Side-chain requirements of a nanobody modelled against a DUF1330 protein

The target was a DUF1330 domain-containing protein from Paenibacillaceae, and the sequence used may represent a single domain of it.

Target sequence: MNAYALMVEYRIEEEARADYLALIGRLAEGGVPVSLYEGTDQPNLFVEIWPAASEEEARACQEERLSERSPWVGIGGMVAGGRSRIHAWTFKPSLGRRPLA

Starting nanobody sequence: QVQLVESGGGSVQAGGSLRLSCAASGTTSSIDMVGWFRQAPGKEREGVAALILIVGYRYYADSVKGRFTVSLDNAKNTVYLQMNSLKPEDTALYYCAAFVFPPTSGSPRGYTSYWGQGTQVTVSA

Co-folded model of the target and the binder:
């Protein structure tokens, strides 16, 4: 089964790191299947991967994730360079979109 | 269940100050984050300031940093927004919101939100 995704990328201020991990962990623990990655050579550079079942769902996830009327606004305050340095893109399956058999 | 009532809005000249209050009632011990949001005519609702209770962090939008301060009075279950050096562009309907993590019933967002009815702030040039 192919999956769409939302990818969100930003750098977190060093002094906000502990608060950031606690907040995003709390937000993610409600059964939402987000995966969090940190740069191996770039501390505090984070990437969120949000799976989605369709393009429509991925775009709706993007709207909610970037919404200024949601608790995600709190992460924006922790981002180095401010909320404008949060980058987000939706992705569709590229390889494996059609069954090989 | 959480109920929120905003007060303290009004009209003021540019450079003036106002203090908004958000009185919370109901199951207030479950609140993880509380914040102030605003909506100007023809614009979408945007975050202004928030108190993230689970980590003790205060958020401010870039447009209000240094002018607005969010604070909490636990004894009164009331969140305040002190707004100083007000500008005409701060004119909006201001809302208080509370967020509870995780959701109580099947929400795909991972949180439940409660909103007040809003209080109008008008800043004259």
């Amino acid at each position: 089964m192919n999956a769409y995704a939302l990818m969100v990328e930003y750098r977190i201020e060093e002094e906000a790191r502990a608060d950031y991990l606690a907040l995003i962990g709390r937000l993610a623990e409600g059964g939402v299947p987000v995966s969090l990655y940190e740069g191996t050579d770039q501390p505090n550079l984070f990437v969120e991967i949000w799976p989605a079942a369709s393009e429509e769902e991925a775009r709706a996830c993007q709207e909610e994730r970037l919404s200024e009327r949601s608790p995600w606004v709190g992460i924006g305050g922790m981002v180095a360079g401010g909320r404008s340095r949060i980058h987000a893109w939706t992705f569709k399956p590229s390889l494996g979109r059609r069954p090989l058999a | 269940q959480v109920q929120l009532v905003e007060s303290g809005g009004g009209s003021v000249q540019a450079g003036g100050s106002l203090r908004l209050s958000c009185a919370a009632s109901g199951t207030t011990s479950s609140i993880d984050m509380v914040g102030w949001f605003r909506q100007a005519p023809g614009k979408e609702r945007e975050g202004v300031a928030a108190l993230i209770l689970i980590v003790g962090y205060r958020y401010y939008a870039d447009s209000v940093k240094g002018r607005f301060t969010v604070s909490l009075d636990n004894a009164k279950n009331t969140v305040y927004l002190q707004m100083n050096s007000l500008k005409p562009e701060d004119t909006a309907l201001y809302y208080c919101a509370a967020f509870v993590f995780p959701p109580t019933s099947g929400s795909p967002r991972g949180y439940t939100s409660y909103w007040g009815q809003g209080t109008q702030v008008t800043v004259s040039a």

The site lay mainly on helices and adjoining loops, where the target's nonpolar Leu23, Leu27, Pro71 and Met78 sat among its charged Arg26, Glu64, Glu68 and Arg69. The starting nanobody met this surface with all three CDR loops and part of its framework. Nanobody residues are numbered sequentially along the chain, not by an antibody convention.

All structures and binding outcomes described here were predicted by computer, and none was measured. Each step was made on, and compared with, the best design so far, called the template.

1. Changing proline 102 to tryptophan and glycine 110 to isoleucine, both in CDR3, lowered predicted affinity. Pro102 had only grazed the target's Gly30, and Gly110 had made no steady contact. The variant could not be placed reliably on the target. Proline and glycine both shape a backbone, so either replacement may have disturbed the loop.

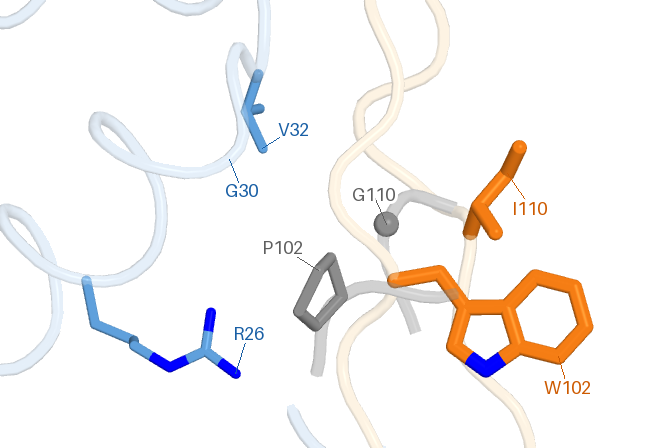
Proline 102 to tryptophan and glycine 110 to isoleucine near the target's Arg26, Gly30 and Val32, with old side chains gray, new ones orange and target residues blue. In every panel, a dashed line is a polar contact in that particular model; only those that persist from model to model count as bonds in the text.

2. Tyrosine 111 to tryptophan, in CDR3, was predicted to be deleterious. Tyr111 had hydrogen-bonded to the target's Glu64 while lying against that residue and Pro71. No dependable binding geometry emerged with tryptophan, whose larger ring may have fitted less readily there.

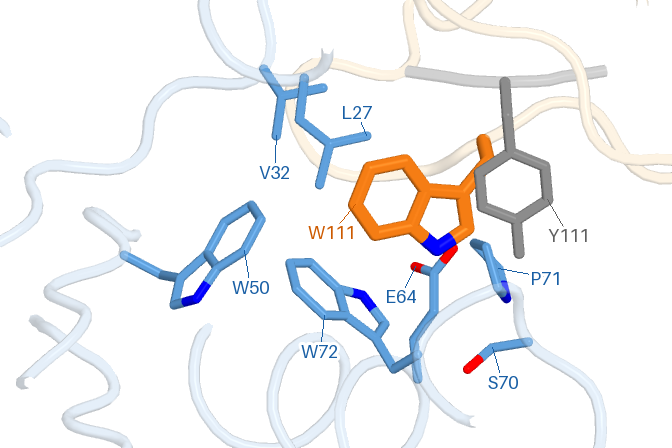
Tyrosine 111 to tryptophan near the target's Glu64, Ser70, Pro71 and Trp72.

3. With tyrosine 59 changed to serine in CDR2, predicted binding was stronger. The tyrosine had rested on the target's Val73, Gly74 and Gly77, whereas serine hydrogen-bonded to the backbone of both glycines. Glycines leave the main chain accessible, which probably suited a short polar side chain. Although the salt bridge from framework Glu44 to the target's Arg69 was lost, this variant became the template.

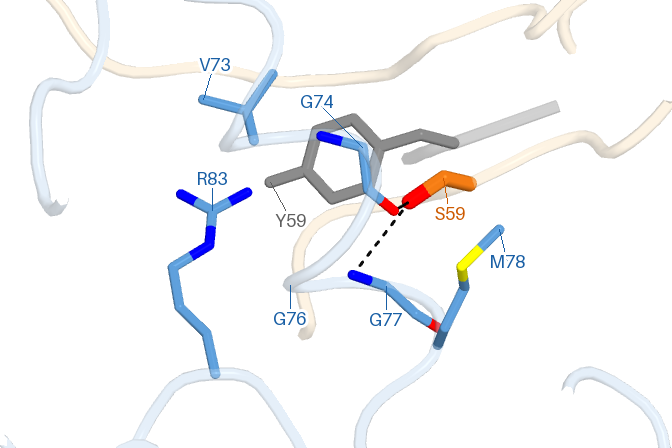
Tyrosine 59 to serine beside the target's Val73, Gly74 and Gly77.

4. Returning serine 59 to tyrosine while changing phenylalanine 99 to tryptophan in CDR3 made predicted affinity fall sharply. The pair removed the serine's hydrogen-bonding hydroxyl and enlarged a ring that had lain on the target's Ser70 and Pro71. The modelled complex was uncertain, and the tryptophan's share of the loss could not be separated.

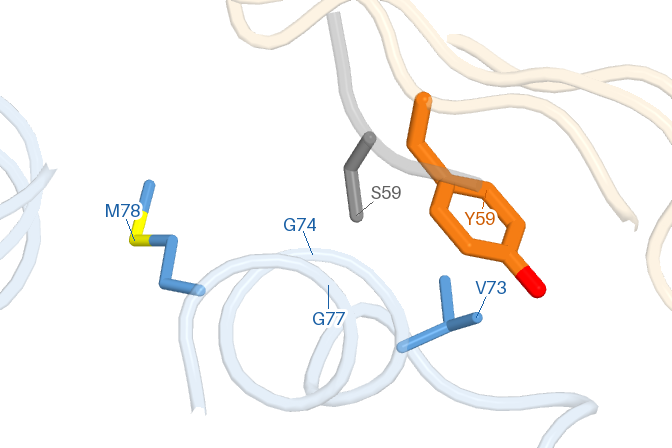
Serine 59 to tyrosine beside the target's Val73, Gly74, Gly77 and Met78.

5. Phenylalanine 101 to aspartate, in CDR3, had a strongly negative predicted effect. Phe101 had covered the target's Leu23, Arg26, Leu27 and Pro71, with a backbone hydrogen bond to Arg26. Aspartate yielded no trustworthy placement. A small charged group was presumably a poor match for this largely nonpolar patch, despite the nearby arginine.

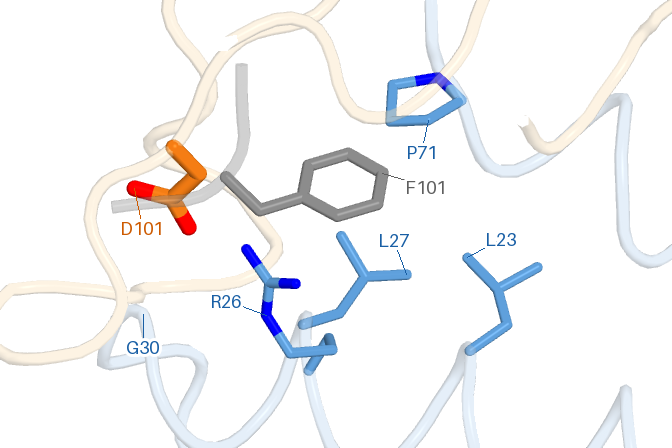
Phenylalanine 101 to aspartate near the target's Leu23, Arg26, Leu27 and Pro71, with the variant laid onto the earlier design's pose.

6. A variant combining serine 59 to tyrosine with glycine 110 to arginine was expected to be a much weaker binder. Ser59 had bonded to the target's two glycines, while Gly110 had just brushed its Leu27, Gly30 and Val32, where a long charged side chain may have lacked room. The binding mode was unresolved, and neither change could be blamed alone.

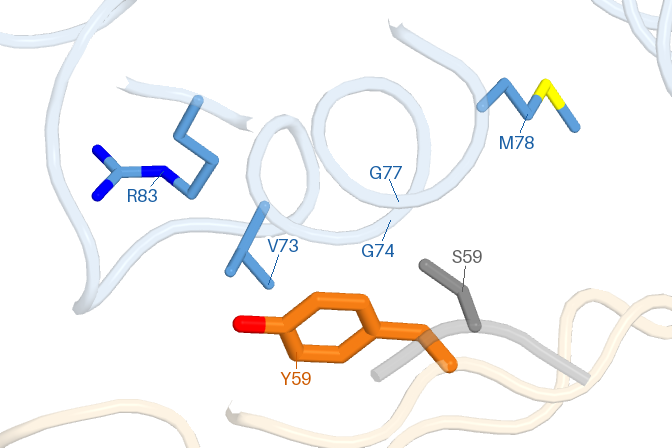
Serine 59 to tyrosine near the target's Gly74, Gly77 and Arg83.

7. Predicted affinity rose greatly on changing methionine 33 to phenylalanine in CDR1 and proline 108 to valine in CDR3. Phe33 kept the methionine's contact with the target's Pro71 and added Leu23. Pro108 had formed no lasting contact, but Val108 nestled among the target's Trp50, Cys61, Glu64, Arg65 and Trp72, and its backbone hydrogen-bonded to Trp72. Both changes plausibly buried more nonpolar surface, though neither was tested alone. The salt bridge from the nanobody's Asp32 to the target's Arg26 disappeared. Both changes entered the template.

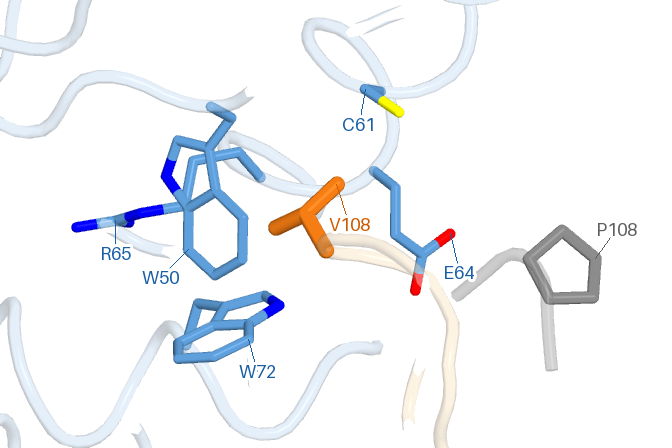
Proline 108 to valine among the target's Trp50, Cys61, Glu64, Arg65 and Trp72, with the old binder laid onto the new pose.

8. Serine 105 to phenylalanine, in CDR3, weakened predicted binding. Both residues lay against the target's Val32, so the ring found no additional partner. The contacts did not explain the decline.

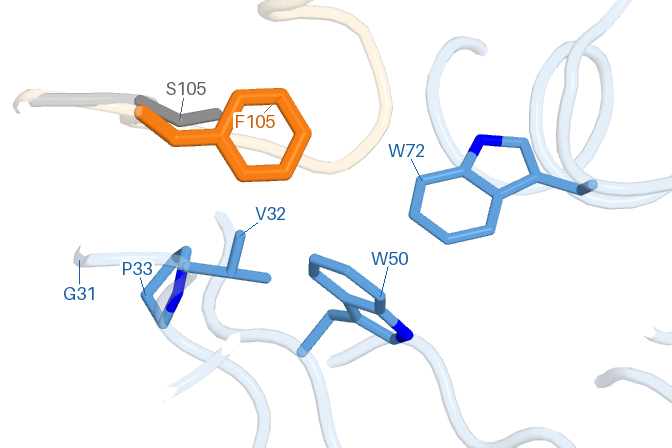
Serine 105 to phenylalanine near the target's Gly31, Val32 and Pro33.

9. Valine 55 to glycine, in CDR2, was predicted to be highly deleterious. Val55 had leaned on Ala22 and Leu23 of a target helix, and the variant had no well-defined position on the target. Loss of that nonpolar contact, perhaps with added loop flexibility, was a likely cause.

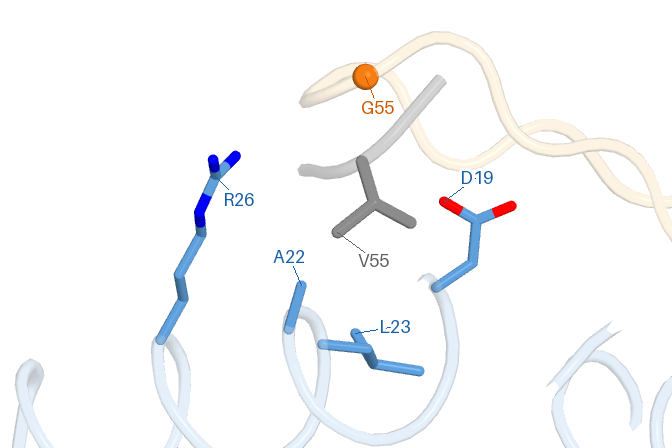
Valine 55 to glycine near the target's Asp19, Ala22 and Leu23, with the variant laid onto the earlier design's pose.

10. The predicted effect of threonine 104 to glycine together with arginine 109 to glycine, both in CDR3, was positive. Thr104 had scarcely reached the target's Gly30, whereas Gly104 formed a main-chain hydrogen bond with it. Gly109 gave up most of the arginine's contact with the target's Ala60 and Glu64. The more flexible loop may have settled closer, since Phe101 gained the target's Val32 and Tyr111 its Ser70. The pair was carried into the template.

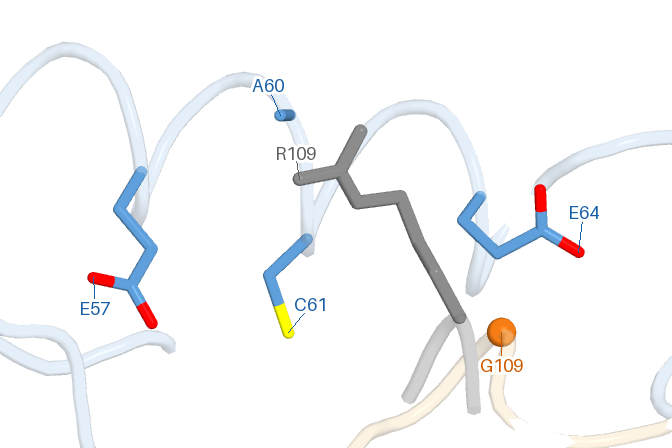
Arginine 109 to glycine near the target's Ala60, Cys61 and Glu64.

11. Isoleucine 54 to valine in CDR2, with valine 108 to tryptophan, gave far weaker predicted binding. The shorter Val54 kept contact with the target's Arg26 but lost Leu23, Leu27 and a backbone hydrogen bond. Trp108 newly reached the target's Leu27, Val34, Glu48 and Ile75 while leaving Cys61 and Glu64. Either thinner packing at 54 or crowding at 108 could have been responsible, and the wider reach of tryptophan did not rescue the pair.

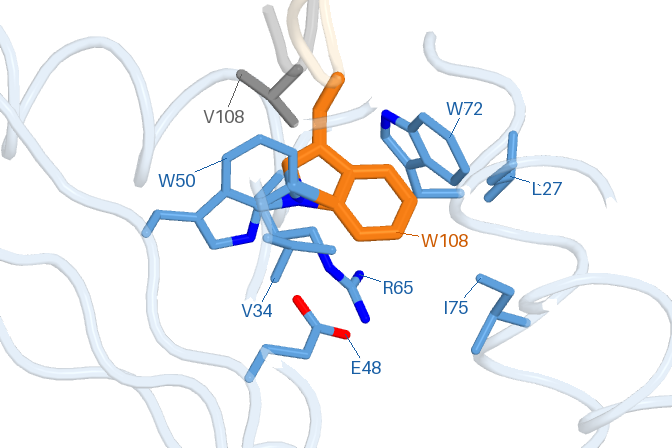
Valine 108 to tryptophan among the target's Leu27, Trp50, Arg65, Trp72 and Ile75.

12. Valine 55 to threonine with phenylalanine 99 to tryptophan caused a steep fall in predicted affinity, and no credible complex was obtained. Threonine put a hydroxyl where valine had touched the target's Asp19, Ala22 and Leu23, while tryptophan added bulk over its Ser70 and Pro71. Either could have spoiled a close nonpolar fit.

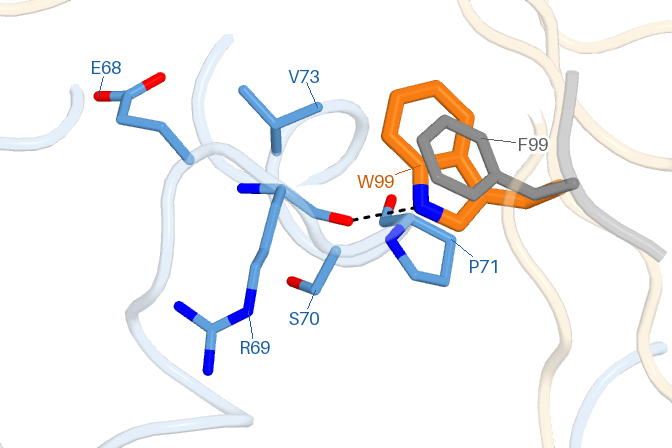
Phenylalanine 99 to tryptophan near the target's Arg69, Ser70, Pro71 and Val73.

13. Serine 105 to asparagine was predicted to be neutral, and the template was kept. The serine's main-chain hydrogen bond with the target's Val32 gave way to glancing contacts with Gly30, Gly31 and Val32, suggesting that the bond contributed little.

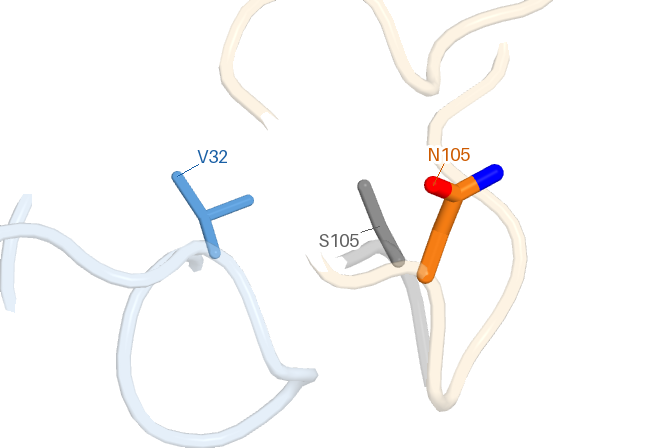
Serine 105 to asparagine beside the target's Val32.

14. Changing phenylalanine 99 to valine and tyrosine 111 to phenylalanine was expected to give a far weaker binder. Both original rings had contacted the target's Ser70 and Pro71. The pair shrank one and stripped the other of the hydroxyl that could bond to Glu64. The resulting arrangement was uncertain, and the two losses could not be ranked.

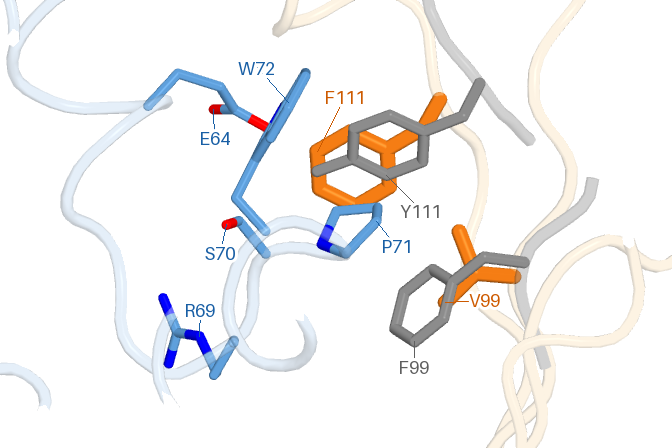
Phenylalanine 99 to valine and tyrosine 111 to phenylalanine around the target's Glu64, Ser70 and Pro71.

15. Serine 105 to lysine left predicted affinity essentially unchanged and was not adopted. Like asparagine, lysine lost the bond to the target's Val32 and only skimmed that loop. The position seemed to accept varied polar residues more readily than phenylalanine.

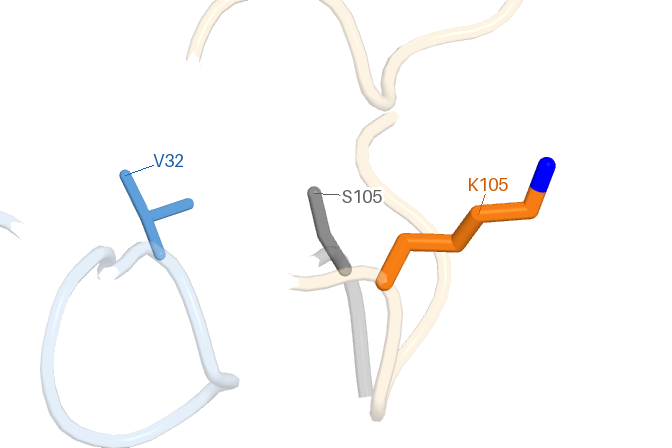
Serine 105 to lysine beside the target's Val32.

16. For tyrosine 111 to serine, predicted binding was much weaker, with no reliable model of the complex. Serine retained a hydroxyl but was probably too short to reach the target's Glu64, and it had no ring to cover Ser70 and Pro71.

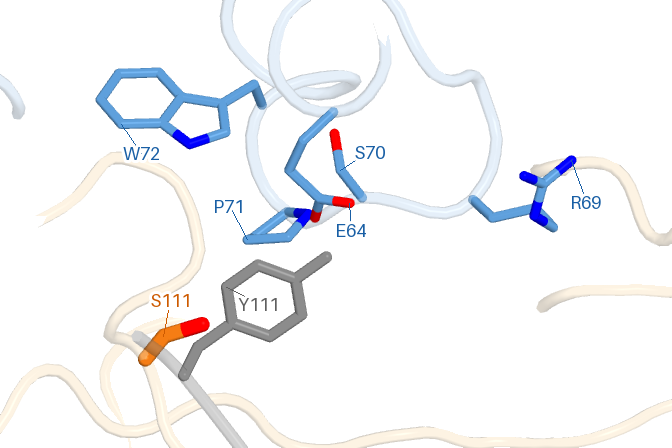
Tyrosine 111 to serine near the target's Glu64, Ser70 and Pro71.

17. Alanine 50 to tryptophan in CDR2, combined with tyrosine 111 to tryptophan, had a large negative predicted effect. Trp111 here preserved the tyrosine's contacts, including the hydrogen bond to the target's Glu64. The nanobody's Trp50 pressed on the target's Val73 and Gly74, where alanine had hardly touched Gly74. Meanwhile framework Phe37 lost the target's Glu68 and Val73, and Arg45 lost Arg69. Added bulk may have pushed the framework away, although Trp111 had also been unfavorable alone in step 2.

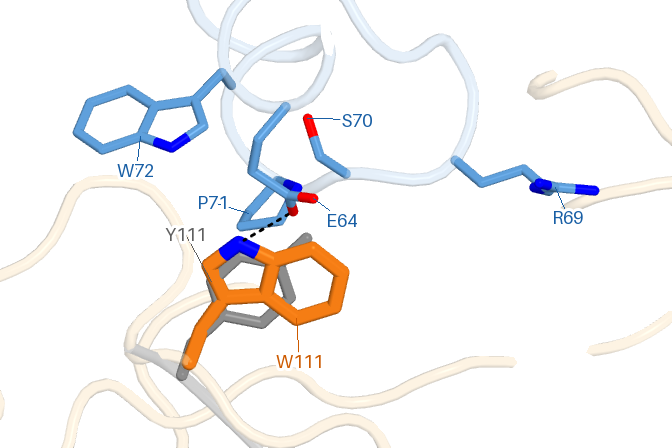
Tyrosine 111 to tryptophan near the target's Glu64, Ser70, Pro71 and Trp72.

The best design was the template from step 10, which carried Phe33, Ser59, Gly104, Val108 and Gly109. Its interface was modelled with confidence, and it was expected to bind far more strongly than the starting nanobody.

Final nanobody sequence: QVQLVESGGGSVQAGGSLRLSCAASGTTSSIDFVGWFRQAPGKEREGVAALILIVGYRSYADSVKGRFTVSLDNAKNTVYLQMNSLKPEDTALYYCAAFVFPPGSGSVGGYTSYWGQGTQVTVSA

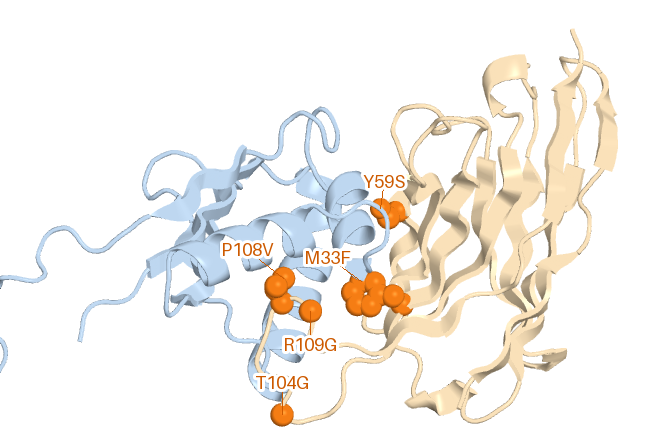
The final complex, with the target pale blue, the nanobody pale orange and side chains that differ from the start shown as orange spheres.

Overall, the predictions favored nonpolar coverage of the target's Leu23, Leu27 and Pro71, supplied by the nanobody's Phe33, Ile54, Val55, Phe99 and Phe101. They favored serine at 59 for the backbone of the target's Gly74 and Gly77, and tyrosine at 111, offering both a ring for Pro71 and a hydrogen bond to Glu64. A compact valine at 108, between the target's Trp50 and Trp72, and glycines at 104 and 109 were also favored, although each arrived as part of a pair. Position 105 tolerated the polar residues tried, and two starting salt bridges appeared dispensable. The predictions argued against aspartate at 101, glycine at 55, phenylalanine at 105, and serine or tryptophan at 111. On the less direct evidence of paired changes, they also discouraged added bulk at 50, 99, 102, 108 and 110, smaller side chains at 54 and 99, and threonine at 55.